# A nanobody against a chemosensory protein from Pieridae

The target was a chemosensory protein from the butterfly family Pieridae, with the sequence: MFISIITCLLLSPAIFGYDEKYNNVDVDKIISDDTLLLNYINCFLDKGPCDSDFAQDYRDMLPEVIATACGKCTDIQKKNVRKIITVIFEKKTVLAAELQAKYDPESKYQDKIAALMKDD

The starting design was a nanobody (VHH), with the sequence: QLQLVESGGGLVQAGGSLRLSCTASGFTDIAGWFRQGPGKEREFVASIETSSGITYYADSVKGRFTISRDNAKNTLYLQMNSLKSEDTAVYYCAALQPNKELPYFFKIYWGKGTRVTVSS

This is the structural model for those sequences.
Amino acid sequence: MFISIITCLLLSPAIFGYDEKYNNVDVDKIISDDTLLLNYINCFLDKGPCDSDFAQDYRDMLPEVIATACGKCTDIQKKNVRKIITVIFEKKTVLAAELQAKYDPESKYQDKIAALMKDD
Amino acid sequence: QLQLVESGGGLVQAGGSLRLSCTASGFTDIAGWFRQGPGKEREFVASIETSSGITYYADSVKGRFTISRDNAKNTLYLQMNSLKSEDTAVYYCAALQPNKELPYFFKIYWGKGTRVTVSS
């Protein structure tokens, strides 16, 4: 018990991050396939089923990803999130607004997420 | 400072109709209705792009609810027909505009909400 607690305290928060299997998401395929992109967005908006690869996992993680500004994300996952946010805002502007209204209705996390978007 | 005032909520029997109104002090790029049931997250209901007039609906309300706008009166409407018990919620008028200071974000202006209760 104590060794497990001390081990957790000695490990950085990055070790408690999201599973590295999510690094292998083919973001370019998702953003280039309009139907696939819409399926994920509709899952996140509760407008459709979460049947696409890992969609339910992403839906379950979304509140925390937004609240921490991807604080638990790997570097690869951060790059993927930046690309997806950019594409949704540029190509699906109304859906981007709906996502923001659902997941950050009080606009609490915009400064931290803006900093994420600027970081390479 | 954009202000939004909702009206038209109330108690109605299942199968009935209600018309919600939202008077705004100005226009934004996107106007819409969201709702929040007891113990639930705020969810999208319907929206309209103010310049183009294009409308969007959640699947759960499609064919039953109609969003419209009166440009001369700065008023947004939600006509709710064939009401079901699951439509019971506080309905929020929302106005969304791109945030000029934070790329990839919207400023969201919320009304105080109007309560809709659908009895069986």

Residues are numbered sequentially along each chain, not by an antibody scheme. All structures and changes in binding described here were predicted by computer, not measured.

The starting design lay against a largely helical surface. Its aromatic run of Tyr104, Phe105 and Phe106 covered a mostly nonpolar patch that included target Ile85, Phe89, Ala96, Ile113 and Met117. Binder Ile30, Glu49 and Tyr56 gathered around target Val94, binder Leu96 met target Ala97, and binder Phe34, Ile108 and Trp110 rested on target Ala101. Binder Glu41 formed a salt bridge with target Lys102, close to the like charge of target Asp46. This design was the first reference, meaning the best design so far, on which each round's replacements were made and against which they were judged.

Round 1. Binder Glu49 to Asp and Tyr56 to Pro changed two residues that rested on target Val94. The pair was expected to hurt binding. Asp49 made no lasting contact, Pro56 only grazed the valine, and binder Ile30 lost it too. The shorter side chains probably left this nonpolar spot poorly covered.

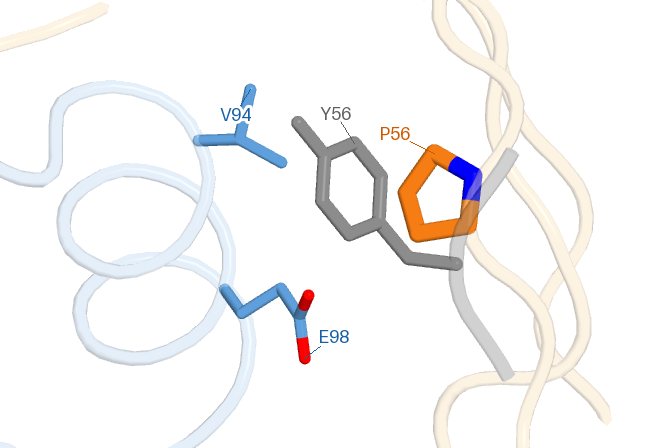
Binder Tyr56 to Pro near target Val94 and Glu98, with the old side chain gray, the new one orange and target residues blue. These views use one predicted model apiece and draw its polar contacts as dashes; the text follows the consensus of the predictions, so the two can differ.

Round 2. The binder received Glu49 to Ser, Leu96 to Tyr and Phe105 to His. On the target, Glu49 had touched Val94, Leu96 had touched Ala97, and Phe105 had spanned Gln110, Ile113 and Ala114. Together the replacements were expected to hurt. The nanobody shifted, losing its salt bridge to target Lys102. Ser49 skimmed Val94, Tyr96 met target Ala101, and His105 hydrogen-bonded to target Asp111 but left Ile113 and Ala114. The new bond may not have repaid the lost packing.

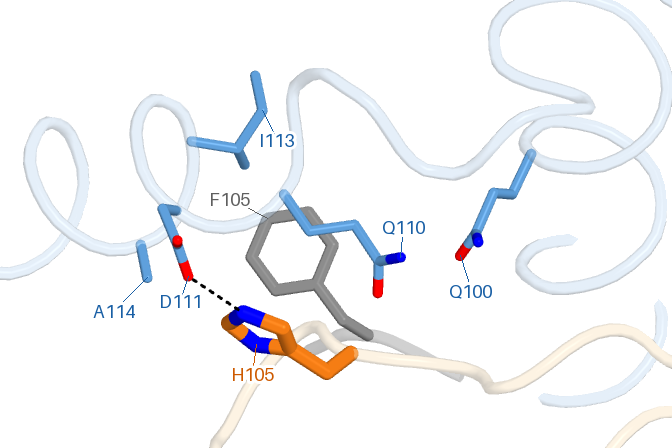
Binder Phe105 to His beside target Gln110, Asp111, Ile113 and Ala114.

Round 3. Binder Phe106 to Met replaced a ring seated against target Phe89, Thr93, Ala96 and Ala97, at a position whose backbone hydrogen-bonded to target Gln100 and Gln110. This was expected to hurt greatly. The nanobody could no longer be placed reliably, so the cause was uncertain, though a flexible chain may substitute poorly for a flat ring.

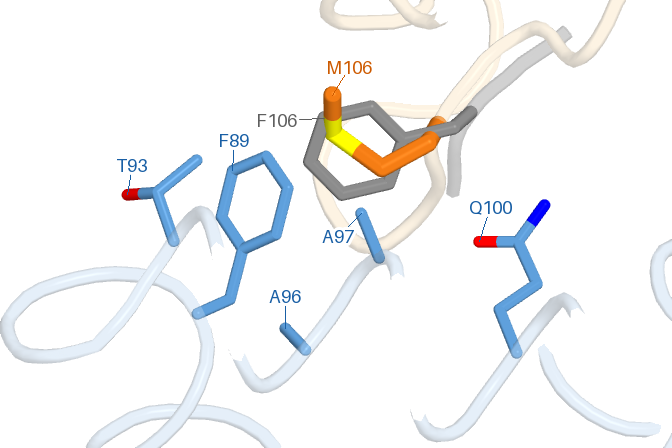
Binder Phe106 to Met with target Phe89, Thr93, Ala96 and Ala97.

Round 4. Binder Tyr56 to Phe, Leu102 to Ser and Tyr104 to Ile came together. The first two had touched target Val94 and Gln110 respectively, while Tyr104 had reached target Ile85, Thr86, Phe89 and Met117. The set was expected to hurt. Phe56 kept its contact, but Ser102 merely brushed target Ala114, and Ile104 retained only Phe89 and Met117. Reduced coverage by the smaller side chains was a plausible cause.

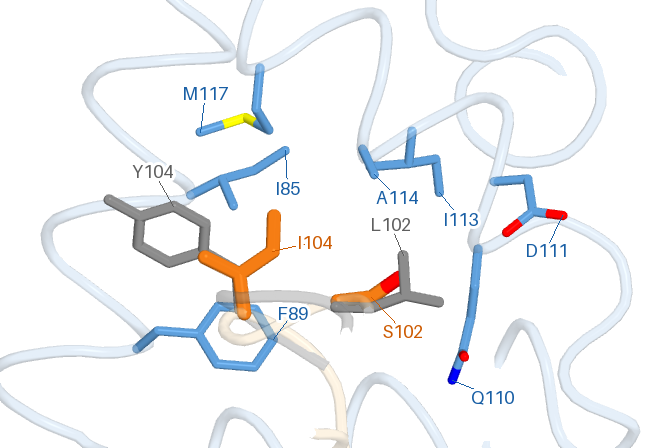
Binder Tyr104 to Ile and Leu102 to Ser near target Ile85, Phe89, Gln110, Ala114 and Met117.

Round 5. Binder Ser47 to Lys altered a residue in glancing contact with target Val94 and Glu98, and Phe105 to Met altered the ring on target Gln110, Ile113 and Ala114. These were expected to hurt. Binder Lys47 met Val94 and formed a salt bridge with Glu98, but also approached the target's own Lys47. Met105 missed Ala114, and binder Tyr56 left Val94. Repulsion and thinner packing may have outweighed the salt bridge.

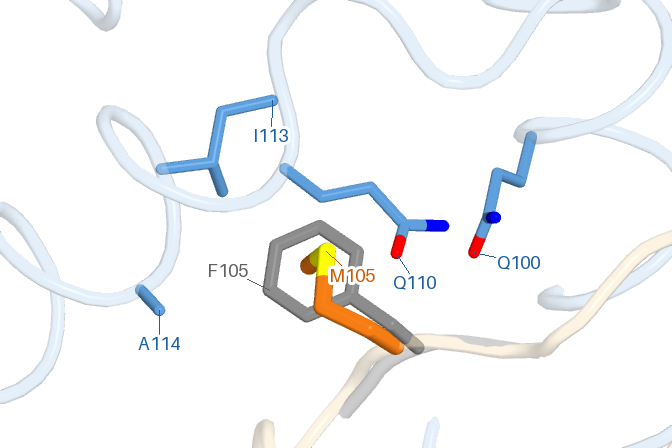
Binder Phe105 to Met alongside target Gln110, Ile113 and Ala114.

Round 6. Binder Phe105 to Arg and Phe106 to Tyr changed neighboring rings, which lay by target Ile113 and Phe89 respectively. The combination was expected to hurt severely. No dependable arrangement of the complex emerged. A charge and a hydroxyl can both be costly to bury, but their effects could not be separated.

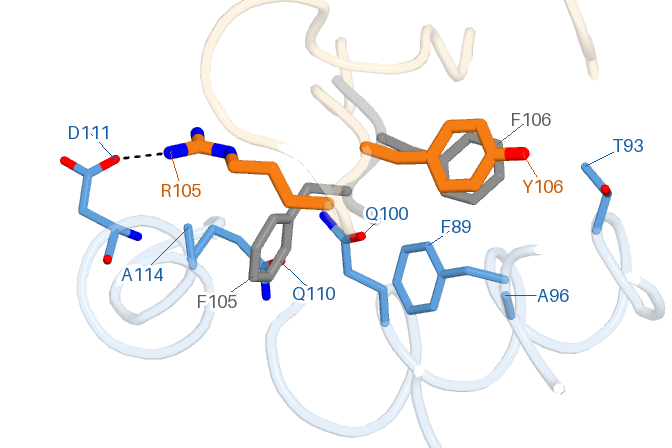
Binder Phe106 to Tyr and Phe105 to Arg with target Phe89, Thr93, Gln100 and Gln110.

Round 7. Binder Ile30 to Met exchanged one nonpolar side chain for another at target Val94. It was expected neither to help nor to hurt, and the reference stood. Met30 touched the same valine, which suggested that either shape could serve.

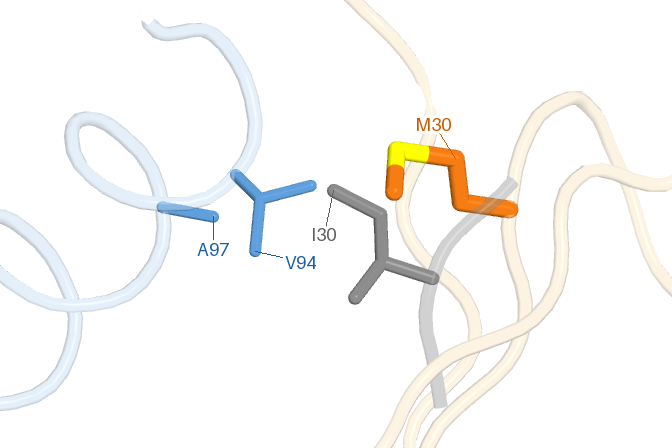
Binder Ile30 to Met near target Val94 and Ala97.

Round 8. Binder Ser52 to Asp, at a position without stable target contact, accompanied Phe105 to Tyr, on the patch formed by target Gln110, Ile113 and Ala114. The two were expected to hurt greatly. With no trustworthy placement of the nanobody, the contacts could not show whether the charge, the hydroxyl or their combination was responsible.

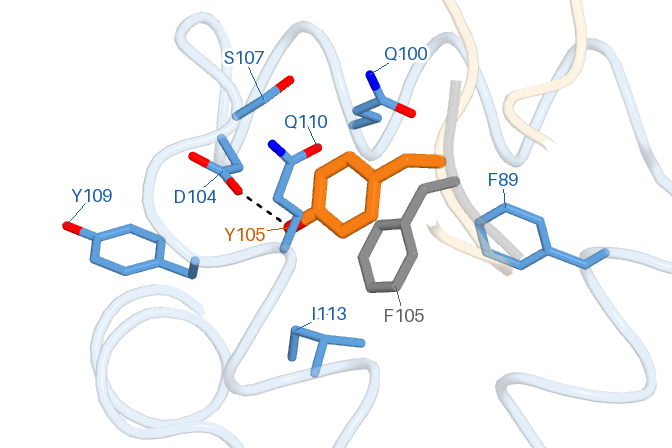
Binder Phe105 to Tyr among target Gln100, Asp104, Gln110 and Ile113.

Round 9. Binder Leu102 to His replaced a side chain that leaned on target Gln110. The change was expected to hurt. Yet His102 kept that contact and hydrogen-bonded to target Asp111, while binder Asn99 bonded to Gln110 and binder Phe105 reached target Gln100. These gains did not explain the result, although polar groups may pay as much to shed water as they recover in new bonds.

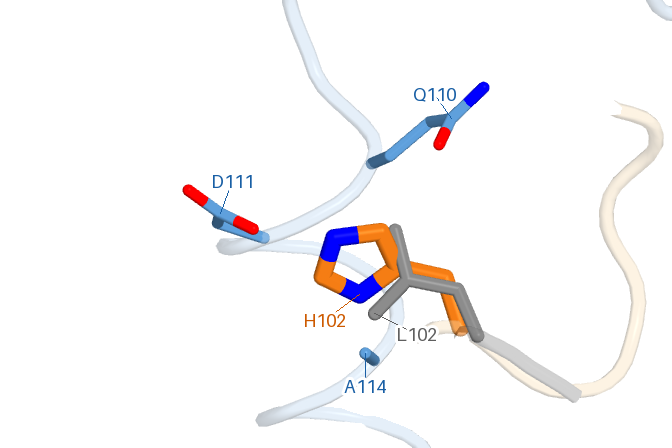
Binder Leu102 to His beside target Gln110, Asp111 and Ala114.

Round 10. Binder Tyr56 to Lys put a charged chain where a ring had covered target Val94. On its own, it was expected to hurt badly. The model found no convincing way to seat the nanobody. Lysine was probably a poor neighbor for this nonpolar spot.

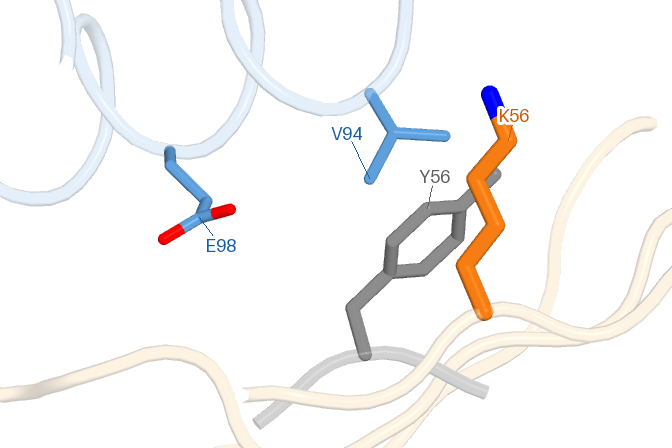
Binder Tyr56 to Lys with target Val94 and Glu98.

Round 11. Binder Glu49 to Gly and Leu96 to Asn affected the contacts with target Val94 and Ala97 respectively. They were expected to hurt substantially, and the nanobody's position became uncertain. Removing one side chain and making the other polar may have stripped cover from these nonpolar target residues.

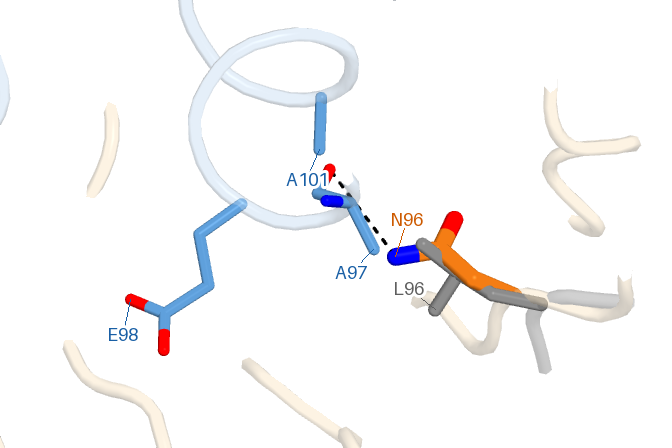
Binder Leu96 to Asn near target Ala97, Glu98 and Ala101.

Round 12. The binder replacements were Glu49 to Trp, Tyr104 to Leu and Phe105 to Thr. Glu49 had touched target Val94, and the two rings had covered a surface including target Phe89, Ile113 and Met117. This set was expected to hurt severely. No reliable complex remained to inspect, but losing adjacent rings and adding bulk near Val94 were both possible causes.

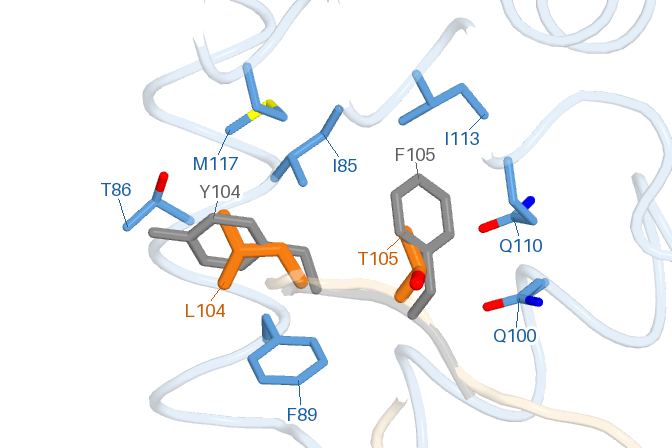
Binder Tyr104 to Leu and Phe105 to Thr with target Ile85, Phe89, Ile113 and Met117.

Round 13. Binder Phe106 to Gly removed the side chain lying on target Phe89, Thr93, Ala96 and Ala97. The removal was expected to hurt. Gly106 kept only a backbone hydrogen bond to target Gln100. The nanobody moved, taking its Ile30 and Glu49 off target Val94 and pairing its Glu101 with target Lys118. This resettling might explain why glycine cost less than methionine had.

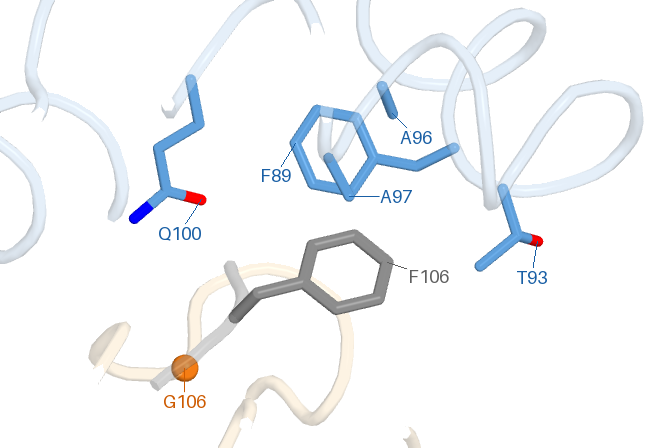
Binder Phe106 to Gly beside target Phe89, Thr93, Ala97 and Gln100.

Round 14. Binder Leu96 to Phe enlarged the nonpolar residue on target Ala97. It was expected to help, and this variant became the reference. Phe96 covered both Ala97 and target Ala101. Elsewhere, binder Asn99 gained a hydrogen bond to target Gln110, and binder Tyr104 lost target Ile85. The two alanines, a helical turn apart, probably offered a low surface suited to a flat ring.

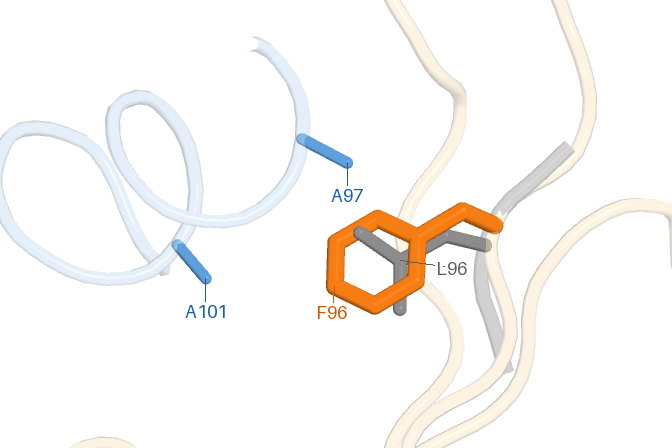
Binder Leu96 to Phe with target Ala97 and Ala101.

Round 15. Binder Ile30 to Arg, Tyr56 to Gly and Phe105 to Asn were combined. On the target, Ile30 had touched Thr93 and Val94, Tyr56 had touched Val94, and Phe105 had covered Gln110, Ile113 and Ala114. The three were expected to hurt greatly. Arg30 kept its neighbors, but Gly56 had none, and Asn105 held only Gln110, with a hydrogen bond. Binder Asn99 and Phe106 lost their own bonds to that glutamine. Lost nonpolar packing probably contributed.

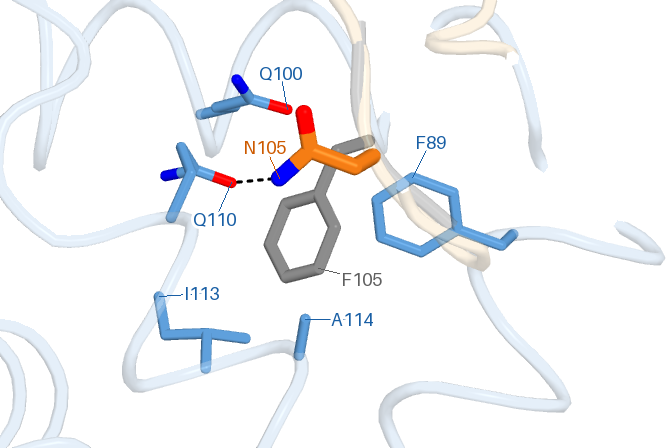
Binder Phe105 to Asn near target Gln110, Ile113 and Ala114.

Round 16. The binder took Phe96 to Tyr, Asn99 to Leu and Phe105 to Ser. Phe96 had covered target Ala97 and Ala101, Asn99 had bonded to target Gln110, and Phe105 had spanned target Gln110, Ile113 and Ala114. On balance, the changes were expected to hurt. Tyr96 kept both alanines, Leu99 found no stable partner, and Ser105 bonded to Gln110 but left Ile113 and Ala114. New hydrogen bonds elsewhere, to target Glu98 and Asp46, apparently did not compensate.

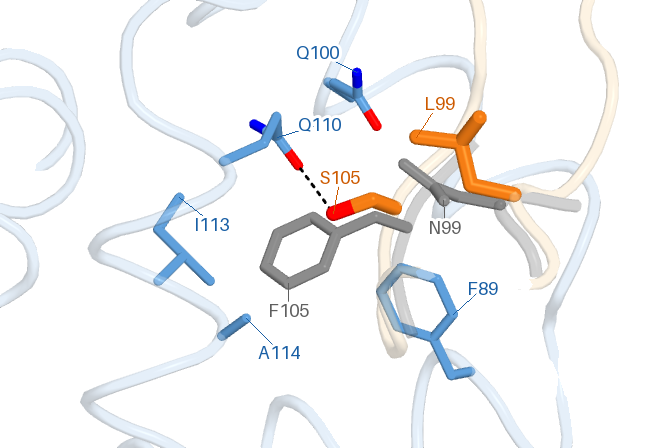
Binder Phe105 to Ser and Asn99 to Leu beside target Gln110, Ile113 and Ala114.

Round 17. Binder Pro98 to Arg, where there had been no lasting contact, joined Phe105 to Tyr, at target Gln110, Ile113 and Ala114. The pair was expected to help, and both joined Phe96 in the reference. Arg98 hydrogen-bonded to target Thr93 and the backbone of target Phe89. Tyr105 kept Gln110 and Ile113, reached target Gln100 and hydrogen-bonded to target Asp104. The backbone of binder Phe106 traded its bond to Gln110 for one to target Ser107. Adding polar links while keeping a ring may have been the advantage. Neither replacement could be credited alone, however, and the same tyrosine had fared very poorly with Asp52 in round 8.

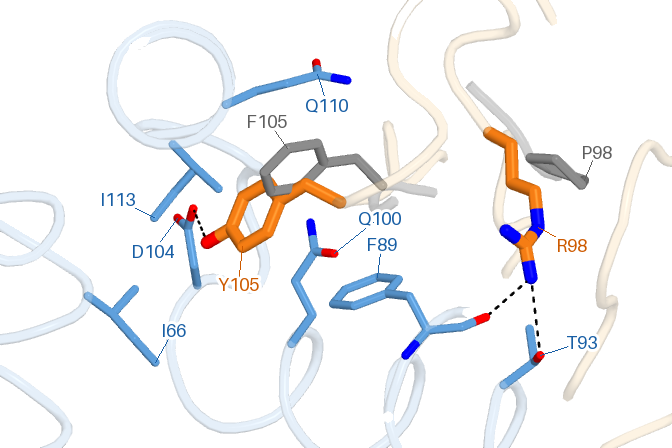
Binder Phe105 to Tyr and Pro98 to Arg among target Phe89, Thr93, Gln100 and Asp104.

Round 18. Binder Tyr56 to Thr changed a neighbor of target Val94, and Ile108 to Asp changed a residue that touched target Gln100 and Pro105 and bonded through its backbone to target Ser107. Little difference in binding was expected, and neither was kept. Thr56 still met Val94, while Asp108 lost the packing but hydrogen-bonded to Ser107. Both may have been tolerated, or their effects may have cancelled.

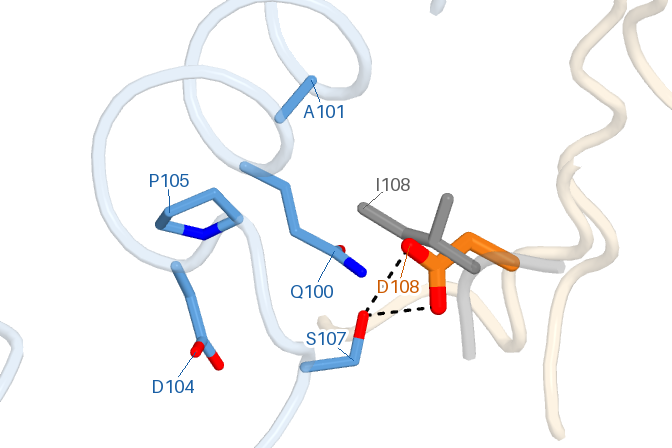
Binder Ile108 to Asp near target Gln100, Pro105 and Ser107.

Round 19. Binder Thr50 to Trp, Ile54 to Ser and Glu101 to Leu involved residues without persistent target contact. They were expected to help, and all three entered the reference. The new side chains made no stable contact either, so the interface offered no explanation for the gain.

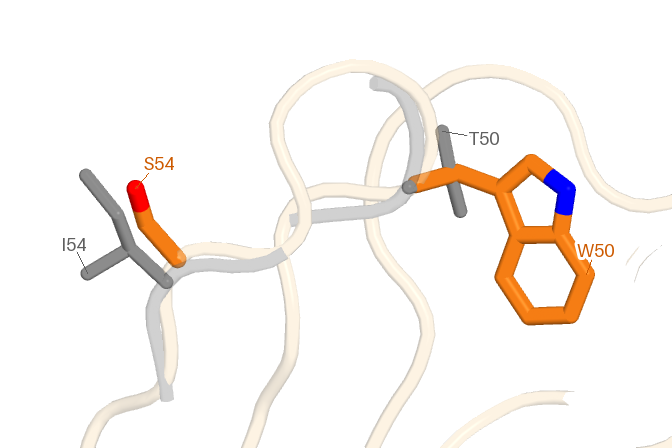
Binder Thr50 to Trp and Ile54 to Ser, with no target residue near enough to be drawn.

The design from round 19 was the best overall and was predicted to bind far better than the start, with a confidently modelled interface. It carried Thr50 to Trp, Ile54 to Ser, Leu96 to Phe, Pro98 to Arg, Glu101 to Leu and Phe105 to Tyr, giving the sequence: QLQLVESGGGLVQAGGSLRLSCTASGFTDIAGWFRQGPGKEREFVASIEWSSGSTYYADSVKGRFTISRDNAKNTLYLQMNSLKSEDTAVYYCAAFQRNKLLPYYFKIYWGKGTRVTVSS

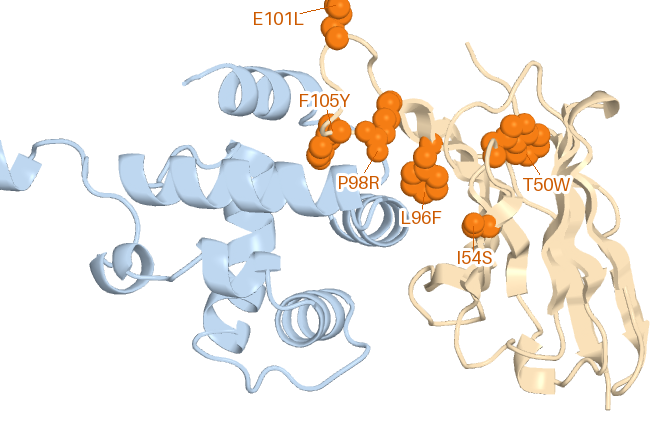
The whole final complex, with the target pale blue, the binder pale orange and side chains that differ from the start as orange spheres.

The predictions favored an aromatic core at binder positions 104 to 106. In the final design, Tyr104 covered target Ile85, Thr86 and Met117, and Tyr105 lay on target Gln110 and Ile113 while bonding to target Asp104. Phe106 sat against target Phe89, Thr93, Ala96 and Ala97, its backbone bonded to target Gln100 and Ser107. The clearest evidence, from single replacements, supported phenylalanine both there and at binder position 96, across target Ala97 and Ala101.

Around that core, the predictions favored Arg98 in combination with Tyr105, leucine over histidine at position 102, and continued cover of target Val94 by binder positions 30, 49 and 56. Isoleucine or methionine served at 30, and tyrosine, or possibly threonine, at 56. Binder Trp50, Ser54 and Leu101 were favored as a group, for reasons unknown. The predictions argued against lysine at 56, and against combinations that uncovered Val94 or gave up the core rings, even when a new hydrogen bond or salt bridge came in exchange.